A helical minibinder against an IrrE N-terminal-like protein from Bosea

The most distinctive residue of this site was an arginine on one of the target's helices, which offered a charged tip for a salt bridge and a long stem for aromatic rings to lie against. The target was an IrrE N-terminal-like domain-containing protein from Bosea, possibly just one domain of it, and the binder was a 66-residue miniprotein. All the structures, and every verdict on whether binding rose, fell or held, came from computation rather than measurement.

Target sequence: MRHAFLTDEQIDARALAHRRGLGFRDDRAIDFAKLMARLKARYPNFTYERFADDSLGEAEAQWDSQAKRLLIADTIFEGADRGEGRALMAVAHAVGHALLGHEGTFNRSPSGSPAERFSPKLRSMEYQARRYAAAFLIPDTPAVRALDATGLSRRYHVSMSAAIVRHSELRSGENASVSPSRPGGIAG

Starting binder sequence: DLEELEEIYQNLLKEFKDLQKEFREYMKSGKGDPEFRLFFIKELKAYQRKMQVAKKLIEKEKKKLQ

Structure prediction before any mutation:
């Protein structure tokens, strides 16, 4: 368990660093086509491909760490390319597994992962990927902390549900004491 | 809009109640992993915060309709 843990602050900091390292501005929504192109440019072995809807069950996206391959369902690919927030969030979740160095094959499904129920390690990795995705799309900066959920949804082109989740995450850092309840794992 | 926000709140409430049930079943199982227990508590508190944010937005929208 030691190296499987990242604190919320560590997840947010990594997401912000990766966002900036890929050349994305703090104050703009992520563009899907640029994200894919910049991931390929930054990580030479990284590939992405489309797959037919339902050919992988309910999966919307998949990260395969051995193949270094991101699979994106056709509907999700088209939605993300059009700027749909829910679609881009599904992609960002799978990218989170990739950029956090999670080993294995990780499917992103609307109903969640059944394997989480029986594995604390998988449950922790899924939590990290979910938080990473939100933090990557909606970075933790002073200007962002000044926005309410409506402002987050509008500026970053995320669903209102995602904006509410992220707003609650940013607020918990303001209201809670900065307490290192648990040290995070070593990042690569 | 108000109808969308109410739906978001009800979905959060359902997920919160489902997690509460899962936590109670975990505690009854006799498993004593303190780290997993703390994970449940953290998640439950996170849902409460999400619901507070949603409720505040709902109250704001209701005020505009008066």
């Amino acid at each position: 368990m030691r190296h499987a843990f990242l604190t919320d602050e560590q997840i947010d900091a990594r997401a912000l660093a990766h966002r900036r390292g890929l050349g994305f501005r703090d104050d703009r929504a992520i563009d899907f086509a640029k994200l894919m192109a910049r991931l390929k440019a930054r990580y030479p072995n990284f590939t992405y491909e489309r797959f037919a809807d339902d050919s992988l069950g309910e999966a919307e996206a998949q990260w395969d760490s051995q193949a270094k391959r991101l699979l994106i369902a056709d509907t999700i690919f088209e939605g993300a390319d059009r700027g749909e927030g829910r679609a881009l969030m599904a992609v960002a979740h799978a990218v989170g597994h990739a950029l956090l160095g999670h080993e294995g094959t990780f499917n992103r499904s609307p109903s969640g992962s059944p394997a989480e129920r029986f594995s604390p390690k998988l449950r922790s990795m899924e939590y990290q990927a979910r938080r990473y995705a939100a933090a990557f799309l909606i970075p933790d900066t002073p200007a962002v902390r000044a926005l309410d959920a409506t402002g987050l949804s509008r500026r970053y082109h995320v669903s209102m549900s995602a904006a509410i989740v992220r707003h609650s995450e940013l607020r918990s850092g303001e209201n809670a004491s900065v307490s290192p309840s648990r040290p995070g794992g070593i990042a690569g | 809009d108000l109808e969308e926000l109410e739906e978001i709140y009800q979905n959060l409430l359902k997920e919160f109640k489902d997690l509460q049930k899962e936590f109670r079943e975990y505690m009854k199982s006799g498993k004593g992993d303190p780290e997993f227990r703390l994970f449940f508590i953290k998640e439950l508190k996170a849902y409460q915060r999400k619901m507070q944010v949603a409720k505040k937005l709902i109250e704001k929208e209701k005020k505009k309709l008066q």

That arginine was R123. In the starting model it paired with E22 on the binder's first helix, while F36, F39 and F40 on the second helix gathered around it. Farther along, the binder's L5, I8, K50, V53, A54 and L57 covered a target patch that included M160, I164 and V165. Each trial made one edit to the running best, which at first was the starting design.

Trial 1 was E22→R, on the binder's first helix. Set against the running best, the variant was predicted to bind more weakly. The glutamate had formed a salt bridge with the target's R123. The arginine gave that up and sat near the target's R117, positive beside positive, and the binder's E35 also lost touch with the target's F5. Trading attraction for repulsion was the likely cost.

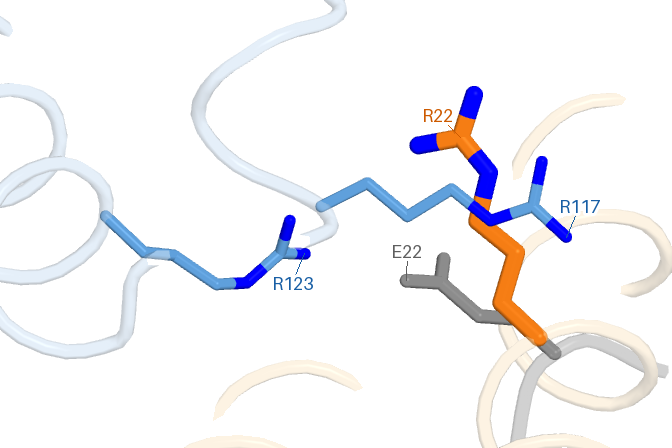
Binder edit E22→R near target R117 and R123, with the old side chain in gray, the new one in orange and the target's residues in blue. Only one of the repeated predictions is pictured each time, with dashes for its possible hydrogen bonds; the discussion ignores those that don't recur across predictions.

Trial 2 was L57→D, toward the end of the second helix. With it in place, the binder was expected to bind far worse. The leucine had rested against the target's I164, whereas the aspartate variant could not be placed on the target with confidence. That left no new contacts to read, but a short, charged side chain is generally a poor partner for a hydrophobic one.

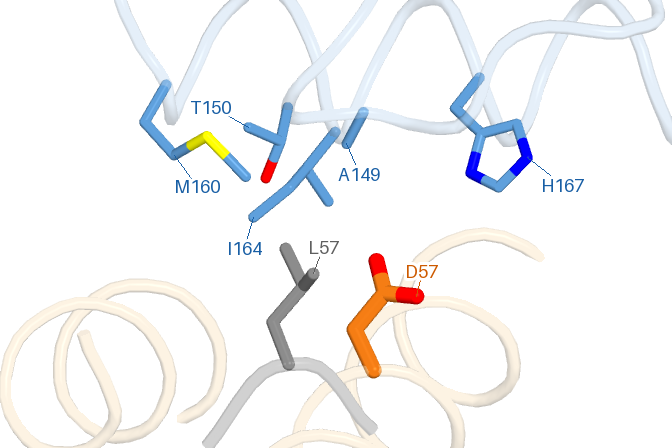
Binder edit L57→D with target A149, M160, I164 and H167.

Trial 3, K50→L on the same helix, was computed to be strongly unfavorable for binding. The lysine had lain against the target's V165. The leucine reached I164 and S168 as well, but the binder shifted, so that its V53 came off S168 and its A54 came off I164. Perhaps a branched, wholly hydrophobic side chain could not fit here without displacing its neighbors.

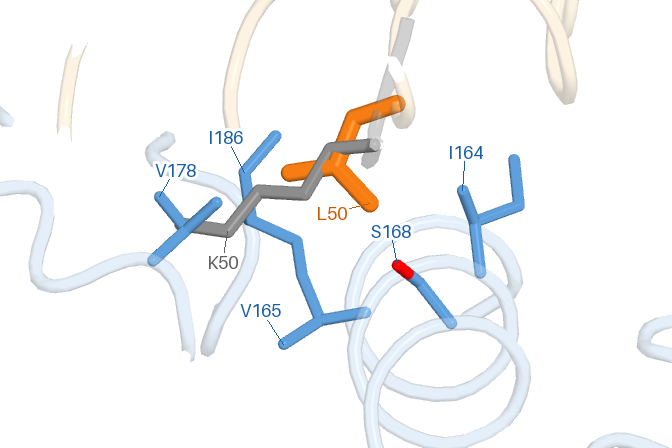
Binder edit K50→L with target I164, V165 and S168.

Trial 4, V53→A, left the binder much weaker in the prediction. The valine had nestled among the target's I164, H167 and S168, and with alanine no reliable bound arrangement emerged. Alanine suits a helix well, so the likelier problem was fit: removing the valine's methyl groups would leave that space underfilled.

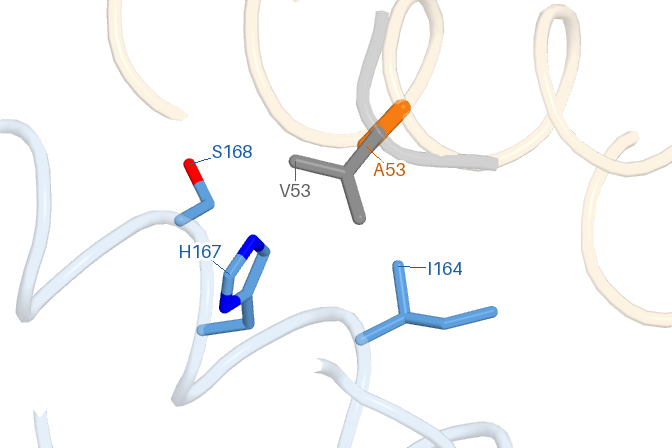
Binder edit V53→A with target I164, H167 and S168.

Trial 5 put a large side chain at the same position, V53→W, and it amounted to a major predicted setback. Once more the valine's contacts with the target's I164, H167 and S168 gave way to a complex too uncertain to interpret. Tryptophan had plenty of hydrophobic surface but probably too much bulk. Together with the alanine result, this suggested a space with narrow limits on size.

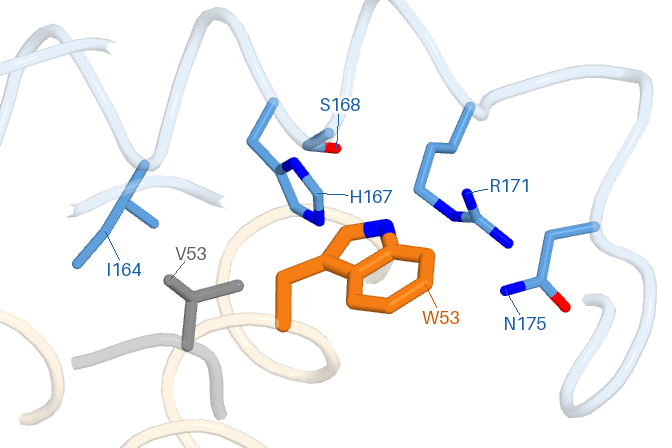
Binder edit V53→W with target I164, H167, S168 and R171.

Trial 6 was F40→Y, and frankly the modelled mutant looked like a step backward. Both rings lay against the target's R123, and the binder's F39 even picked up a contact with the target's S124. The contacts did not explain the decline. The added hydroxyl may have been awkward to accommodate, but that was only a guess.

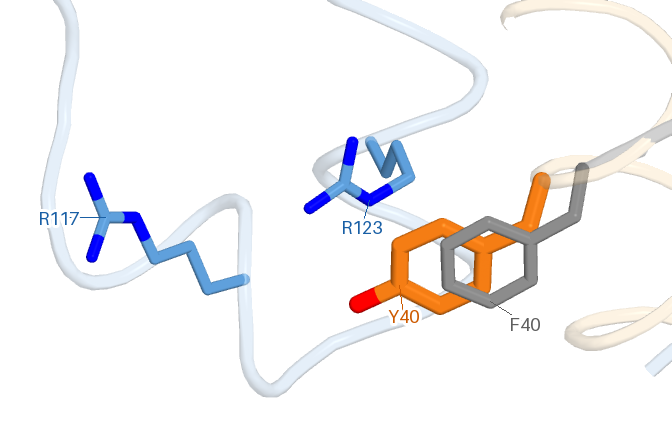
Binder edit F40→Y with target R117 and R123.

Trial 7 was E43→D, midway along the second helix. Compared with the running best, this variant came out weaker in computed binding. The glutamate had only grazed the target's Y127 and R130, and the aspartate kept just a faint touch on Y127. The charge was unchanged, so the shorter reach may have mattered, as may aspartate's lower tendency to form a helix.

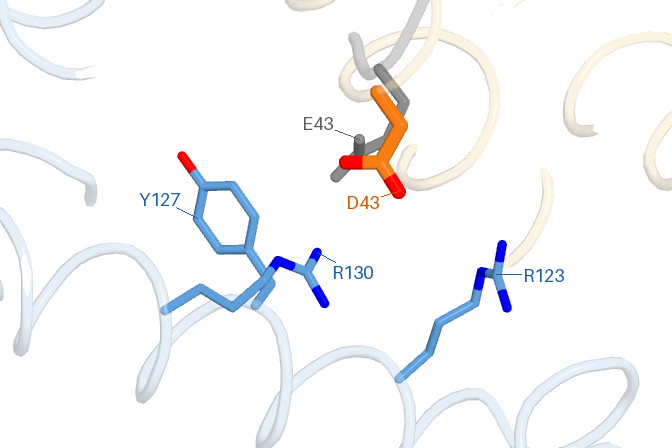
Binder edit E43→D with target R123, Y127 and R130.

Trial 8 was V53→H, and with this edit the binder was predicted to hold the target far less well. Where valine had fitted against the target's I164, H167 and S168, histidine yielded no trustworthy placement of the binder. Its ring is flat, polar and larger than valine. A smaller, a much larger and a more polar residue had now all fared badly, which pointed to a need for valine's compact hydrophobic shape.

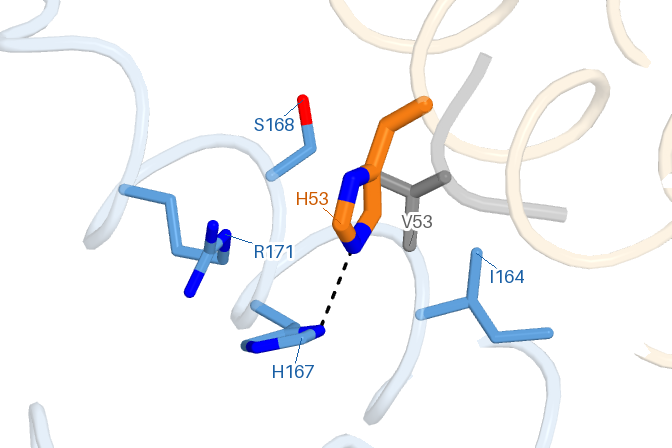
Binder edit V53→H with target I164, H167, S168 and R171.

Trial 9, L57→I, was predicted to be unfavorable for binding. Isoleucine kept the leucine's contact with the target's I164, although far away the binder's E35 lost the target's F5. These side chains are the same size, but isoleucine branches closer to the backbone and may have met I164 less snugly. The penalty was smaller than with aspartate, consistent with a position that preferred hydrocarbon but also cared about shape.

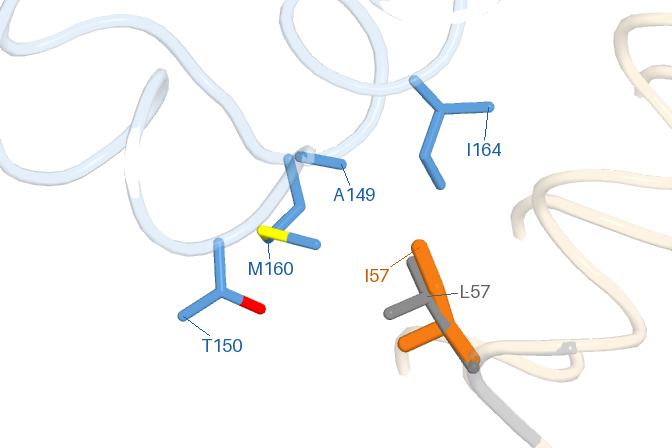
Binder edit L57→I with target A149, M160 and I164.

Trial 10, K42→Q on the second helix, left a weaker binder according to the model. The lysine had made a salt bridge with the target's D8, and the neutral glutamine lay against the target's P180 instead. The binder shifted, bringing its K56 near the target's similarly charged R171 and parting its E35 from the target's F5. The salt bridge had plausibly helped hold the binder in position.

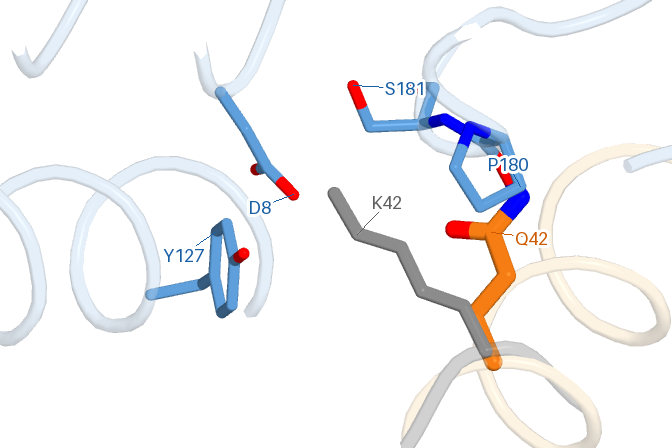
Binder edit K42→Q with target D8, Y127 and P180.

Trial 11 was K50→R, and the computed verdict was an improvement. Arginine lay against the target's V165 just as lysine had, and the binder's K42 gained a contact with the target's Y127. Unlike leucine, arginine preserved a long, flexible stem with a positive end, which may have let the helix settle well, though the local contacts did not show why it outdid lysine. K50→R was carried forward into the running best.

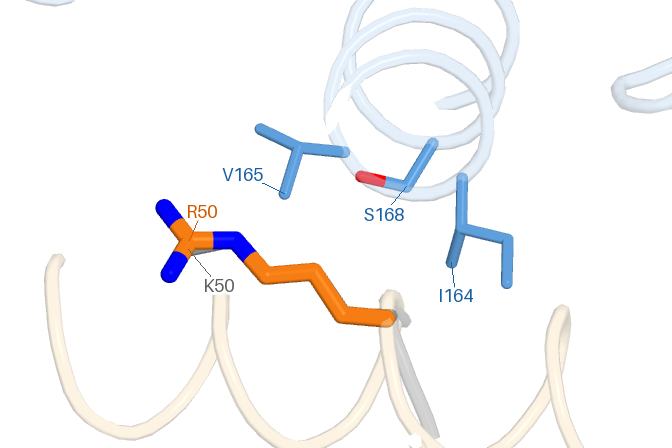
Binder edit K50→R with target I164, V165 and S168.

Trial 12 was L57→A, and in the prediction this mutant looked like a step down from the new running best. Leucine had reached the target's I164, while alanine made no consistent contact with the target. Taken with aspartate and isoleucine, this suggested that shortening or reshaping the leucine was costly, and that putting a negative charge there was costlier still.

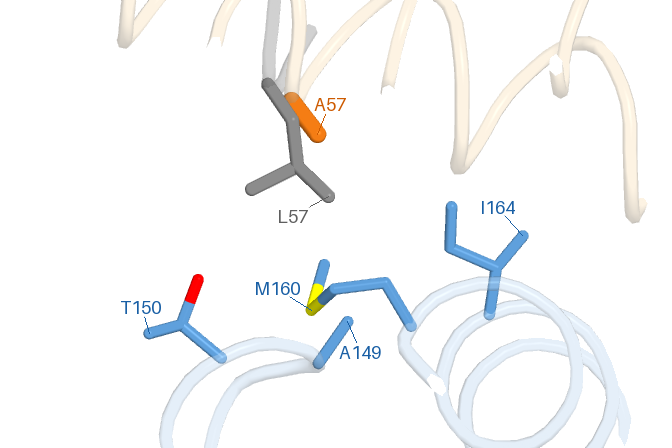
Binder edit L57→A with target A149, M160 and I164.

Trial 13 was F36→M, early in the second helix. The variant and the running best were predicted to bind about equally well. Methionine lay against the target's P120 and R123, as phenylalanine had. A flexible hydrophobic chain could apparently cover this surface without an aromatic ring. With no clear gain, the running best kept F36.

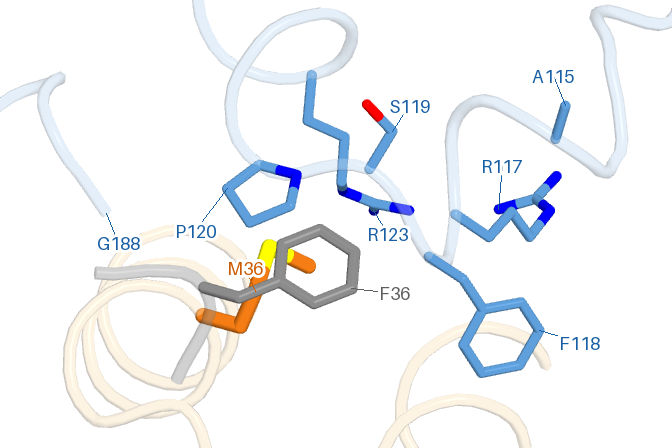
Binder edit F36→M with target R117, F118, S119, P120 and R123.

Trial 14 was R50→F, and with it the binder was expected to bind the target much worse. Phenylalanine kept the arginine's contact with the target's V165 and added one with S168. Leucine had also reached S168 and had also fared very poorly. Both removed the positive charge and put hydrophobic bulk nearer the backbone, and these trials could not separate the two effects.

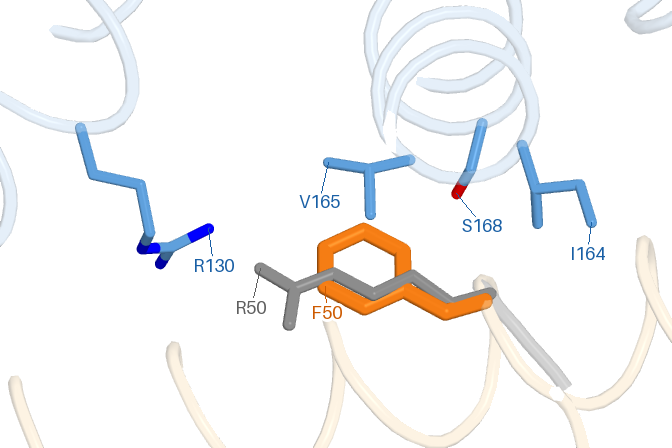
Binder edit R50→F with target I164, V165 and S168.

Trial 15 returned to E43→D, now alongside R50, and the edit was computed to be unfavorable for binding. In this background the glutamate formed a salt bridge with the target's R130. The aspartate paired with R123 instead, and the binder's K42 lost a hydrogen bond to the target's Y127. In both backgrounds the shorter side chain had lost touch with R130, which supported the idea that reach mattered.

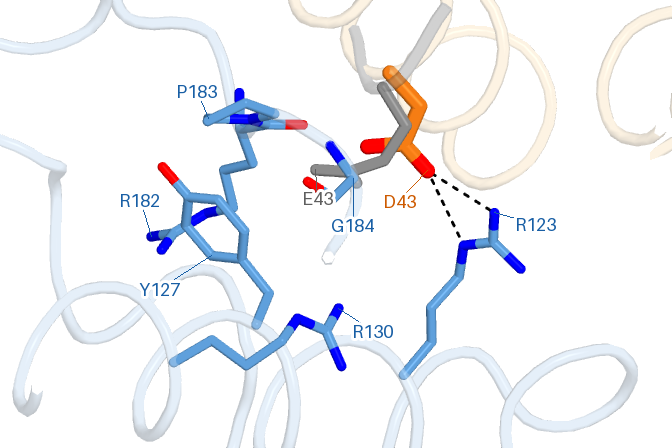
Binder edit E43→D with target R123, Y127 and R130.

Trial 16, F39→L on the second helix, left the binder stronger in the prediction. In the running best, the phenylalanine had touched only the target's R123, whereas leucine also met P120 and S124. The binder shifted, bringing its E35 onto the target's P120 and its F36 onto S119, although its K42 gave up the hydrogen bond to Y127. The smaller side chain probably let this end of the helix sit closer. F39→L was carried forward.

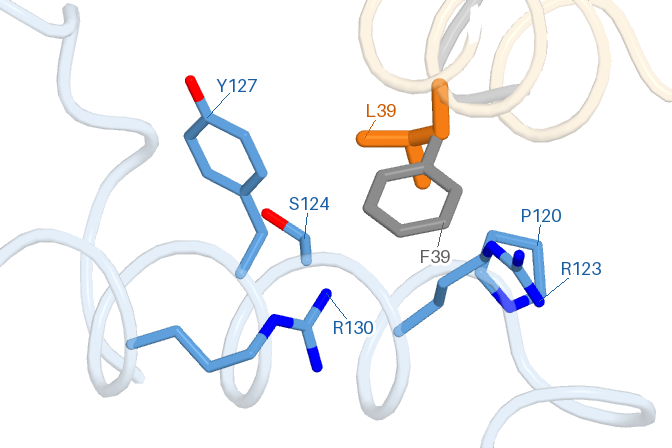
Binder edit F39→L with target P120, R123, S124 and Y127.

The best design overall was therefore F39→L/K50→R. It was predicted to bind far better than the starting design, and its interface was modelled with confidence.

Final binder sequence: DLEELEEIYQNLLKEFKDLQKEFREYMKSGKGDPEFRLLFIKELKAYQRRMQVAKKLIEKEKKKLQ

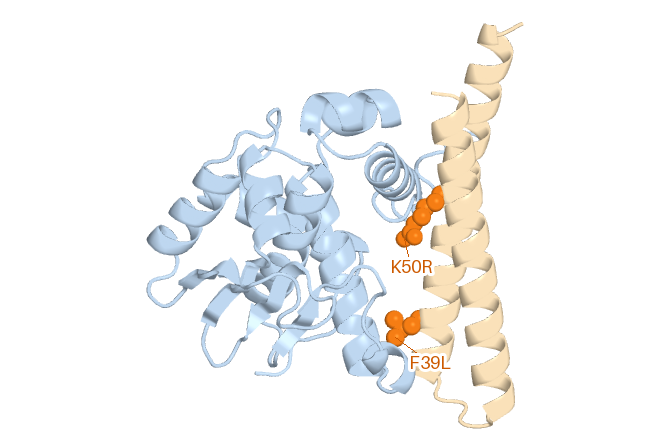
The whole final complex, with the target in pale blue, the binder in pale orange and the side chains that differ from the start as orange spheres.

So what did this target want? Around its R123, the predictions favored hydrophobic cover flanked by acidic partners. On the binder, that meant leucine over phenylalanine at 39, phenylalanine over tyrosine at 40, and either phenylalanine or methionine at 36. It also meant glutamate at 22, glutamate at 43 long enough to reach the target's R130, and a positive lysine at 42 facing the target's D8.

Around the target's I164, the predictions favored a close fit: valine at binder position 53, leucine at 57, and a long, positive side chain at 50, with arginine ahead of lysine. The binder's L5, I8 and A54 also covered this patch, but were never varied. The changes to avoid, as modelled, were reversing the charge at 22, neutralizing 42 and shortening 43, and above all resizing 53, placing an acid at 57 or putting hydrophobic bulk at 50.